Client: The target is formate dehydrogenase from a gammaproteobacterium, and the chain may be just one domain of it. The binder is a nanobody of 120 residues. The target sequence is: MSENELSHLIKMANQIASNIGIGSTEEDCVKKVVTHITAFWALPMRQKICANMEEFAEDLNPIATKALLEIQANLKAA
The binder starts from this sequence: QVQLQESGGGLVQAGGSLRLSCAASGSTFRIDALGWYRQAPGKEREQVAGIYPGGGTNYADSVKGRFTISRDNDTVYLQMNSLKPEDTAVYYCAALVDILNEGGELGVYWGQGTQVTVSS

Backbone model:
């Protein structure tokens, strides 16, 4: 996956986090983002973004960050 | 509890257009996300477009400017213009919903897929 693809994944994660939880608590919004990405993103996409989170930590909004940390933990437990 | 039914796929020549539809039905639910995904033979499934509460949208770079996602109530559409042979794939409608009569549990639903074939 190219660096342009990683940048695109970061942008998509932020967009999902900003849009999916309108009217919800932060906790519910994080849950919705985790469920969305886990269900709809292919495994290589999830692996790529989670493997590179530290490099792009400042580019992720707080809800996307919390959701991706949970997804990363789930990938390691698998 | 929620069913997704796609329609509008088919065979079209390059440069042509198709409009996909996906109707969500079932008992009480609230839609948190609707989207179109596609999978070509030998490739990973990819998001084509998504639409969210409040009207926010996103698109894969490969379709931006050619495809438009829209929503009318519980029906989502994908207008596909300037089609290319590389757009050939099975297209799936997908939804993330809040199932209101089950204590706010999130449900993940996929349609059965509709074939889009773009000939050169």
């Amino acid at each position: 996956m190219s660096e342009n693809e990683l940048s695109h994944l970061i942008k998509m994660a932020n967009q999902i986090a900003s849009n999916i939880g309108i009217g919800s608590t932060e906790e519910d919004c994080v849950k919705k983002v985790v469920t969305h990405i886990t269900a709809f993103w292919a495994l290589p996409m999830r692996q790529k973004i989670c493997a590179n989170m530290e490099e792009f930590a400042e580019d992720l909004n707080p809800i996307a960050t919390k959701a991706l940390l949970e997804i990363q933990a789930n990938l390691k437990a698998a | 509890q929620v069913q997704l039914q796609e329609s509008g796929g088919g065979l079209v020549q390059a440069g042509g257009s198709l409009r996909l539809s996906c109707a969500a039905s079932g008992s009480t639910f609230r839609i948190d996300a609707l989207g179109w995904y596609r999978q070509a033979p030998g490739k990973e499934r990819e998001q084509v477009a998504g639409i969210y509460p409040g009207g926010g949208t996103n698109y894969a770079d490969s379709v931006k400017g050619r495809f438009t996602i829209s929503r009318d109530n519980d029906t989502v559409y994908l207008q596909m213009n300037s089609l290319k042979p590389e757009d050939t794939a099975v297209y799936y409608c997908a939804a993330l919903v809040d199932i209101l009569n089950e204590g706010g549990e999130l449900g993940v639903y996929w349609g059965q897929g509709t074939q889009v074939t773009v000939s050169s």
What does the binding site look like?

Consultant: It is mostly helical, with a short loop running through I20, G21 and I22. Greasy residues such as I16, A39 and F40 sit beside polar ones such as N19 and H36, and K31 and K32 add positive charge. These structures and outcomes are all computed, and nobody has measured them. Residue numbers simply count along each chain, so they don't follow an antibody numbering scheme.

Client: And how does the starting binder sit on it?

Consultant: In the model, its CDR1 residue D32 pairs with the target's K32. Y52 in CDR2 lies on I16 and N19. L96, L106 and V108 in CDR3 cover the greasy patch and its lysine edge, helped by framework residues Y37 and W110 against F40. That design is the first baseline.

Client: Take Y52M, then. Y52 is the CDR2 tyrosine resting on the target's I16 and N19. Would this mutation damage the interface?

Consultant: Yes, predicted binding suffers badly, and the baseline stays as it is. The model finds no dependable placement for M52, so there are no new contacts to read. Methionine is greasy and fairly large but has no aromatic ring, and losing the ring is a likely reason.

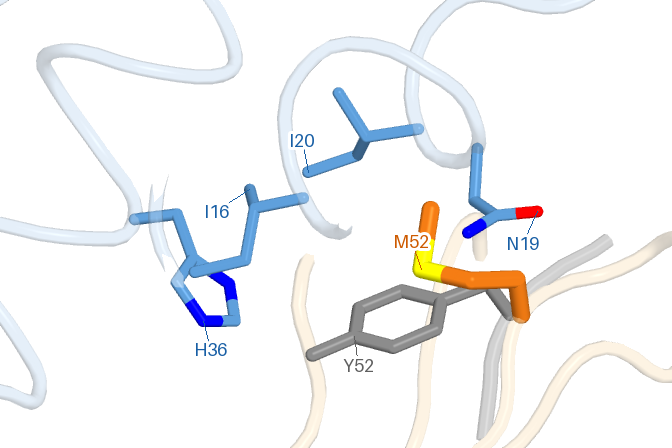
Y52M laid onto the earlier design's pose, with the old side chain in gray, the new one in orange and the target's I16, N19, I20 and H36 in blue. These views use one predicted model apiece and draw its polar contacts as dashes; the description keeps to bonds found in a majority of the models.

Client: In CDR3, L96 touches the target's I20, T35 and F40. Does the L96A mutant outperform the baseline?

Consultant: No, it is predicted to underperform by a wide margin, so L96 stays. Again the pose can't be trusted. Alanine keeps only a stub of the greasy side chain, which probably leaves too little to fill the space between those three residues.

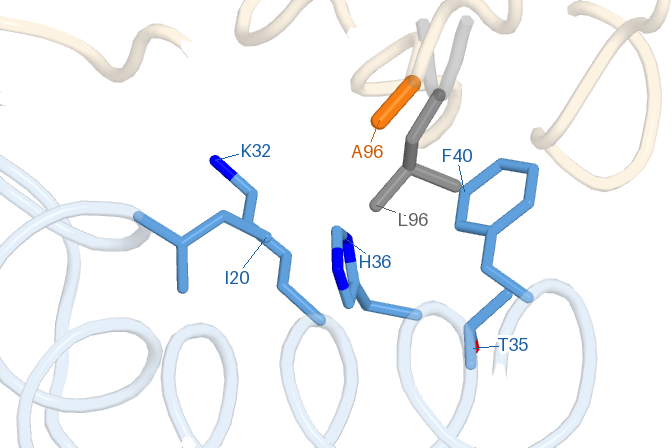
L96A laid onto the earlier design's pose, with the target's I20, K32, T35, H36 and F40.

Client: D32 in CDR1 lies against the target's K32 and forms a salt bridge with it. If we introduced D32S, should we expect the binder to improve?

Consultant: No, expect a steep decline in predicted binding. The baseline is still the starting design. S32 gets no reliable pose. Serine is polar but uncharged, so it can't replace the salt bridge, and that is the likely cause.

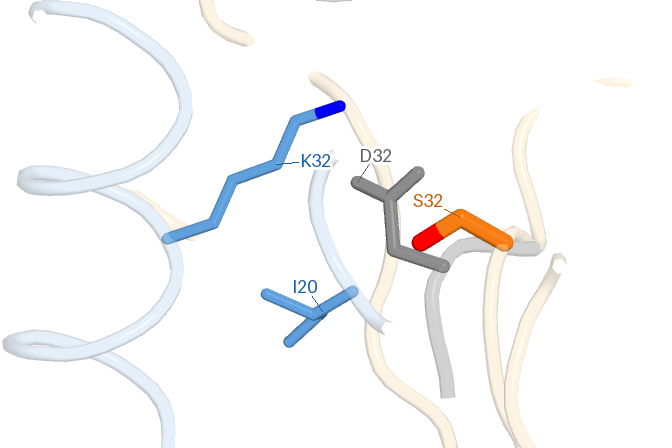
D32S laid onto the earlier design's pose, with the target's I20 and K32.

Client: G54, in CDR2, has no steady contact with the target. Suppose G54K were introduced. What would happen to binding?

Consultant: It would likely improve, and G54K is carried forward into a new baseline. K54 lies against the target's N19 and I22, its side chain hydrogen-bonds to the backbone of G21, and its backbone pairs with that of N19. Nearby, P53 now touches I22, and the backbone of G56 hydrogen-bonds to N19. The likely reason is that a long side chain reaches a loop that glycine, having none, leaves alone.

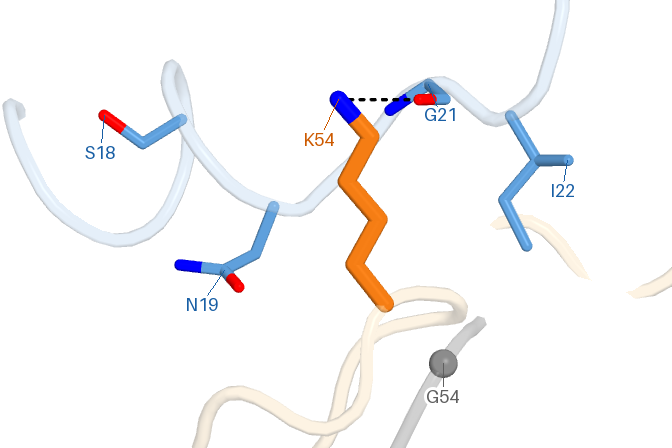
G54K, with the target's S18, N19, G21 and I22.

Client: Back to D32, which still has its salt bridge to the target's K32. Would D32L damage the interface?

Consultant: Yes, and the predicted loss is large. The G54K baseline stands. The model can't place L32 with confidence. Leucine is about as big as aspartate but carries no charge. Serine failed here too, so the negative charge is probably what matters.

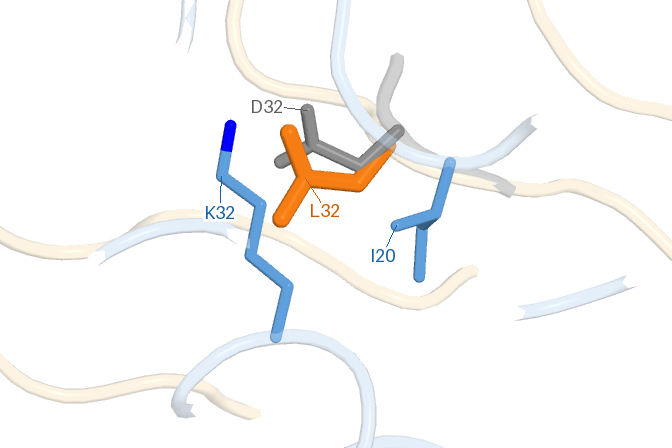
D32L laid onto the earlier design's pose, with the target's I20 and K32.

Client: In the current baseline, Y52 touches the target's H36 as well as I16 and N19. Does the Y52H mutant outperform it?

Consultant: No, it is predicted to fall far behind, and Y52 stays. No trustworthy pose emerges for H52. Histidine does have an aromatic ring, but a smaller and more polar one, so a ring alone doesn't seem to be enough.

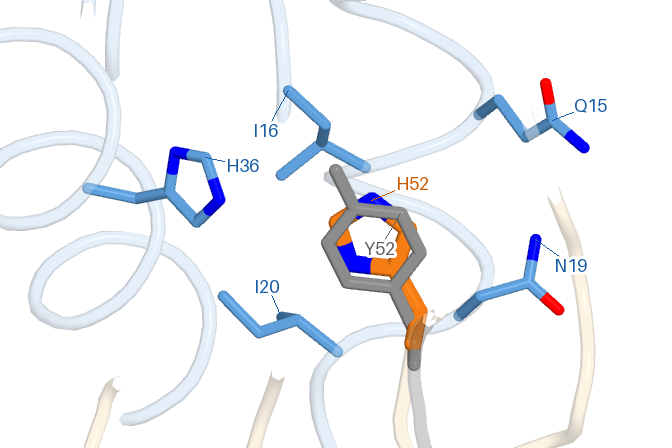
Y52H laid onto the earlier design's pose, with the target's Q15, I16, N19, I20 and H36.

Client: What about a closer relative? Y52F keeps the full-sized ring and drops only the hydroxyl. If we introduced it, should we expect an improvement over Y52 and its contacts with I16, N19 and H36?

Consultant: No, expect a decline, though a smaller one than with histidine or methionine. The baseline keeps Y52. F52 still touches the target's I16, N19 and H36 and adds I20, but the backbone hydrogen bond from G56 to N19 disappears. The missing hydroxyl may be to blame, although the contacts at position 52 itself don't show why.

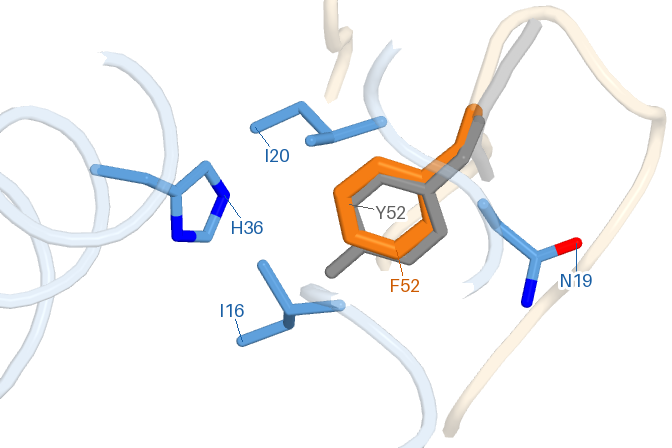
Y52F, with the target's I16, N19, I20 and H36.

Client: L106, in CDR3, lies over the target's K31, K32 and T35. Suppose L106N were introduced. What would happen to binding?

Consultant: It would probably weaken, so L106 is kept. N106 has no steady contact with the target at all. Asparagine is shorter and polar, and it likely gives up the greasy cover that leucine provides over the lysines' carbon chains.

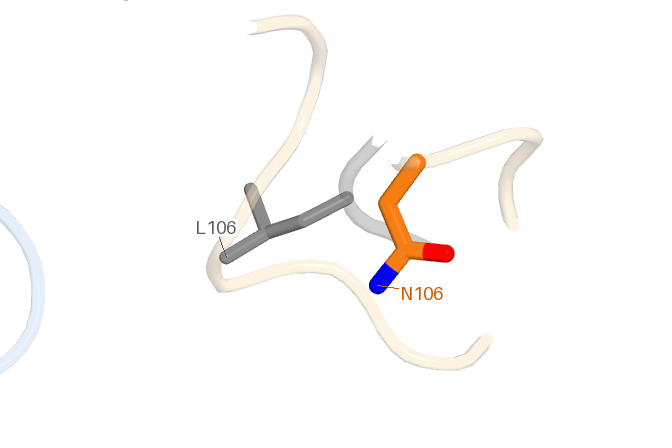
L106N, with the old binder laid onto the new pose and no target residue close enough to be drawn.

Client: In this baseline, L96 touches the target's K32 and T35. L96I keeps the size and the greasiness. Would it damage the interface?

Consultant: Yes, predicted binding suffers severely, and L96 remains. I96 has no dependable pose. Size and polarity can't explain this, because the two side chains match in both. They differ in where they branch, so shape may matter here, but the contacts don't settle it.

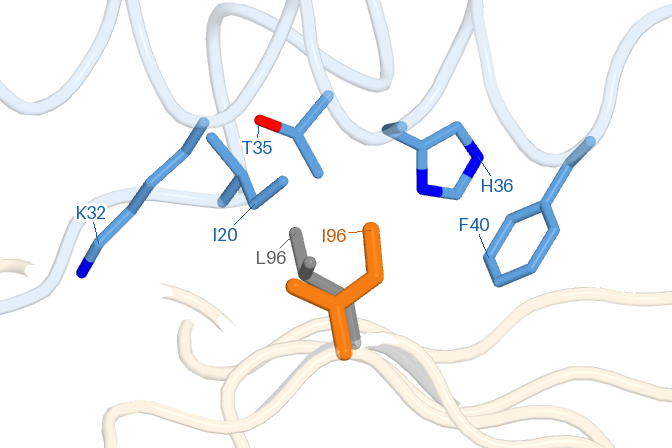
L96I, with the target's I20, K32, T35, H36 and F40.

Client: Then try something polar at the same place. L96 still touches K32 and T35. Does the L96H mutant outperform the baseline?

Consultant: No, it is predicted to do far worse, and the baseline doesn't change. H96 can't be placed reliably either. Histidine swaps a greasy side chain for a polar ring, which is probably a poor match for this spot.

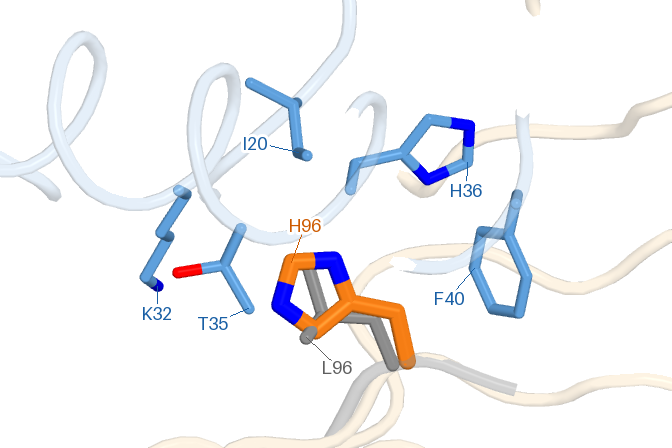
L96H, with the target's I20, K32, T35, H36 and F40.

Client: N58, in CDR2, lies against the target's M12. If we introduced N58W, should we expect the bigger, greasier side chain to improve the binder?

Consultant: No, expect a sharp drop in predicted binding. N58 stays in the baseline. W58 has no pose worth trusting, so the contacts offer no explanation. Tryptophan is far bulkier than asparagine, and it may simply not fit.

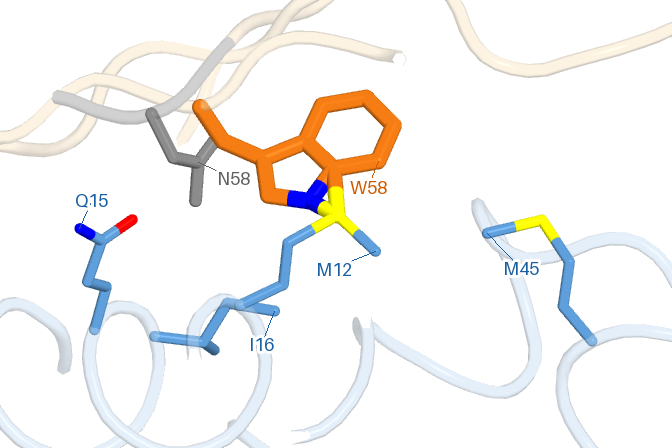
N58W, with the target's M12, Q15, I16 and M45.

Client: P53 sits next to K54 in CDR2 and touches the target's I20 and I22. Suppose P53V were introduced. What would happen to binding?

Consultant: It would likely improve, so P53V joins G54K in the baseline. V53 keeps I20 and I22, adds G21, and gains a backbone-to-backbone hydrogen bond with N19. The binder's L96 now touches I20 too. Valine stays greasy, which suits the isoleucines, and the extra backbone bond probably helps.

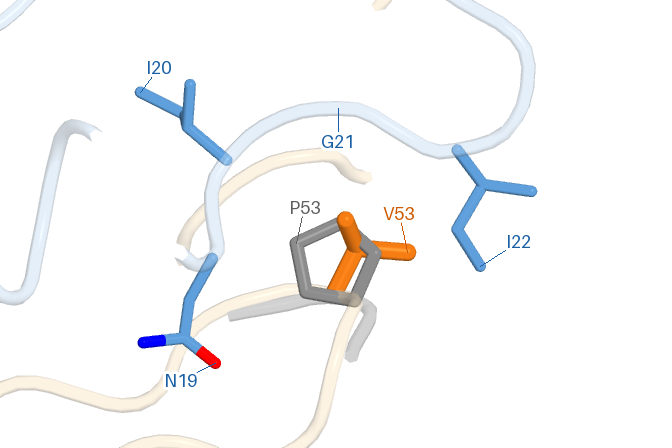
P53V, with the target's N19, I20, G21 and I22.

Client: T57, in CDR2, reaches the target's Q15 through a backbone hydrogen bond. Would T57H damage the interface?

Consultant: No, predicted binding likely holds, at about the same level. With no gain, T57 stays. H57 makes the same backbone bond to Q15, while Y52 loses its touch on H36. The side chain at 57 wasn't making the contact, which probably explains why changing it matters so little.

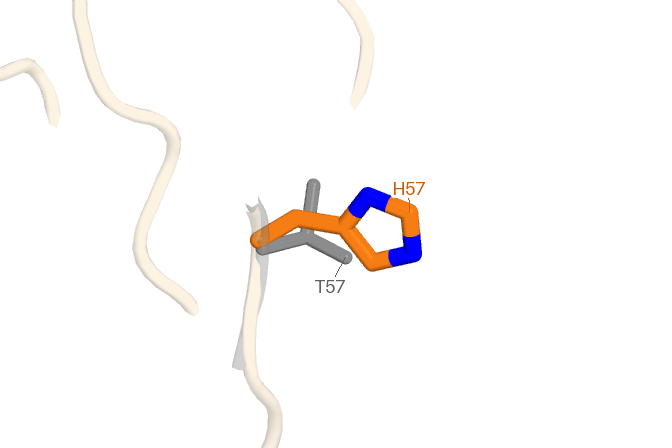
T57H, with no target residue close enough to be drawn.

Client: D98, in CDR3, forms a salt bridge with the target's K32. Does the D98E mutant outperform the baseline?

Consultant: No, the two are predicted to perform alike, and D98 is kept. E98 holds the salt bridge and also lies against K32. Glutamate has the same charge on a slightly longer side chain, so the likely reading is that the essential feature was already there.

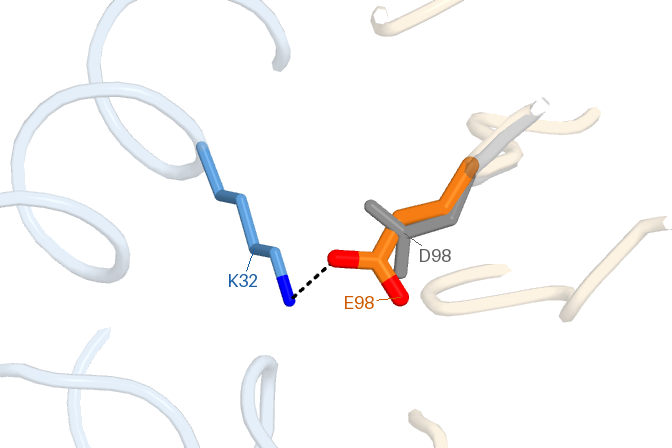
D98E, with the target's K32.

Client: One more idea for Y52, which touches the target's I16, N19 and H36. Y52T keeps a hydroxyl but loses the ring. If we introduced it, should we expect the binder to improve?

Consultant: No, expect a heavy loss in predicted binding. The baseline still has Y52. The model has no confident position for T52. Threonine is much smaller and not aromatic, so a hydroxyl without the large ring is probably not enough.

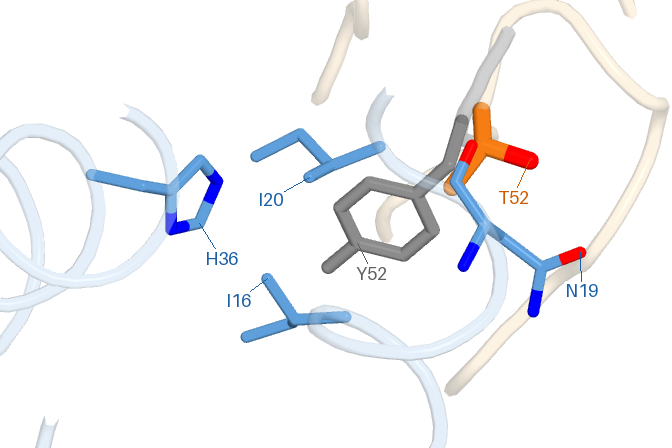
Y52T laid onto the earlier design's pose, with the target's I16, N19, I20 and H36.

Client: A33, in CDR1, only grazes the target's I20 and H36. Suppose A33S were introduced. What would happen to binding?

Consultant: It would likely improve, and A33S enters the baseline. S33 settles against I20 and hydrogen-bonds to H36. There is a price: G56 loses its backbone bond to N19, and L106 lets go of T35. Serine is nearly as small as alanine but polar, so the new hydrogen bond plausibly outweighs those losses.

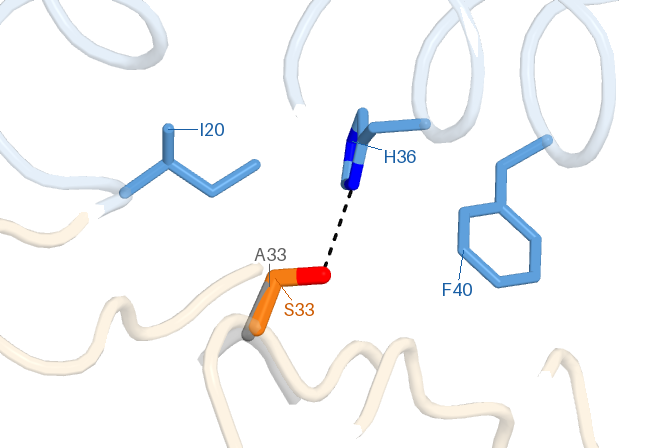
A33S, with the target's I20, H36 and F40.

Client: So which design is the overall best?

Consultant: The one carrying G54K, P53V and A33S. It is predicted to be far better than the starting design, and its modelled interface is confident. Its sequence is: QVQLQESGGGLVQAGGSLRLSCAASGSTFRIDSLGWYRQAPGKEREQVAGIYVKGGTNYADSVKGRFTISRDNDTVYLQMNSLKPEDTAVYYCAALVDILNEGGELGVYWGQGTQVTVSS

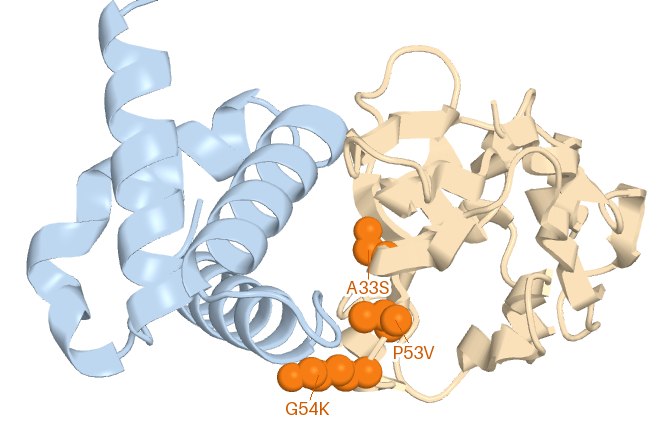
The whole final complex, with the target in pale blue, the binder in pale orange and the side chains that differ from the start as orange spheres.

Client: What does this target want from a binder, then?

Consultant: The predictions favor a negative charge facing the target's K32. At 32, aspartate holds up where serine and leucine fail. At 98, aspartate and glutamate do equally well.

Position 52 favors a tyrosine. Phenylalanine comes closest, while methionine, histidine and threonine fall far behind, so both the large ring and the hydroxyl seem to count.

Position 96 favors leucine itself over alanine, isoleucine and histidine, which argues against even conservative swaps there. At 106, leucine is preferred to asparagine, the only alternative tried.

Along the target's loop from N19 to I22, the predictions favor filling space that the starting binder leaves open, with a long lysine at 54 and a greasy valine at 53. At 33, a small polar serine can reach H36. Each of these three changes helped when it was added alone to the baseline of the time, but none was tested without the ones before it.

As for what to avoid, tryptophan at 58 looks too risky, and position 57 offers little to gain, at least from histidine. Whether any of these designs really binds is still unknown.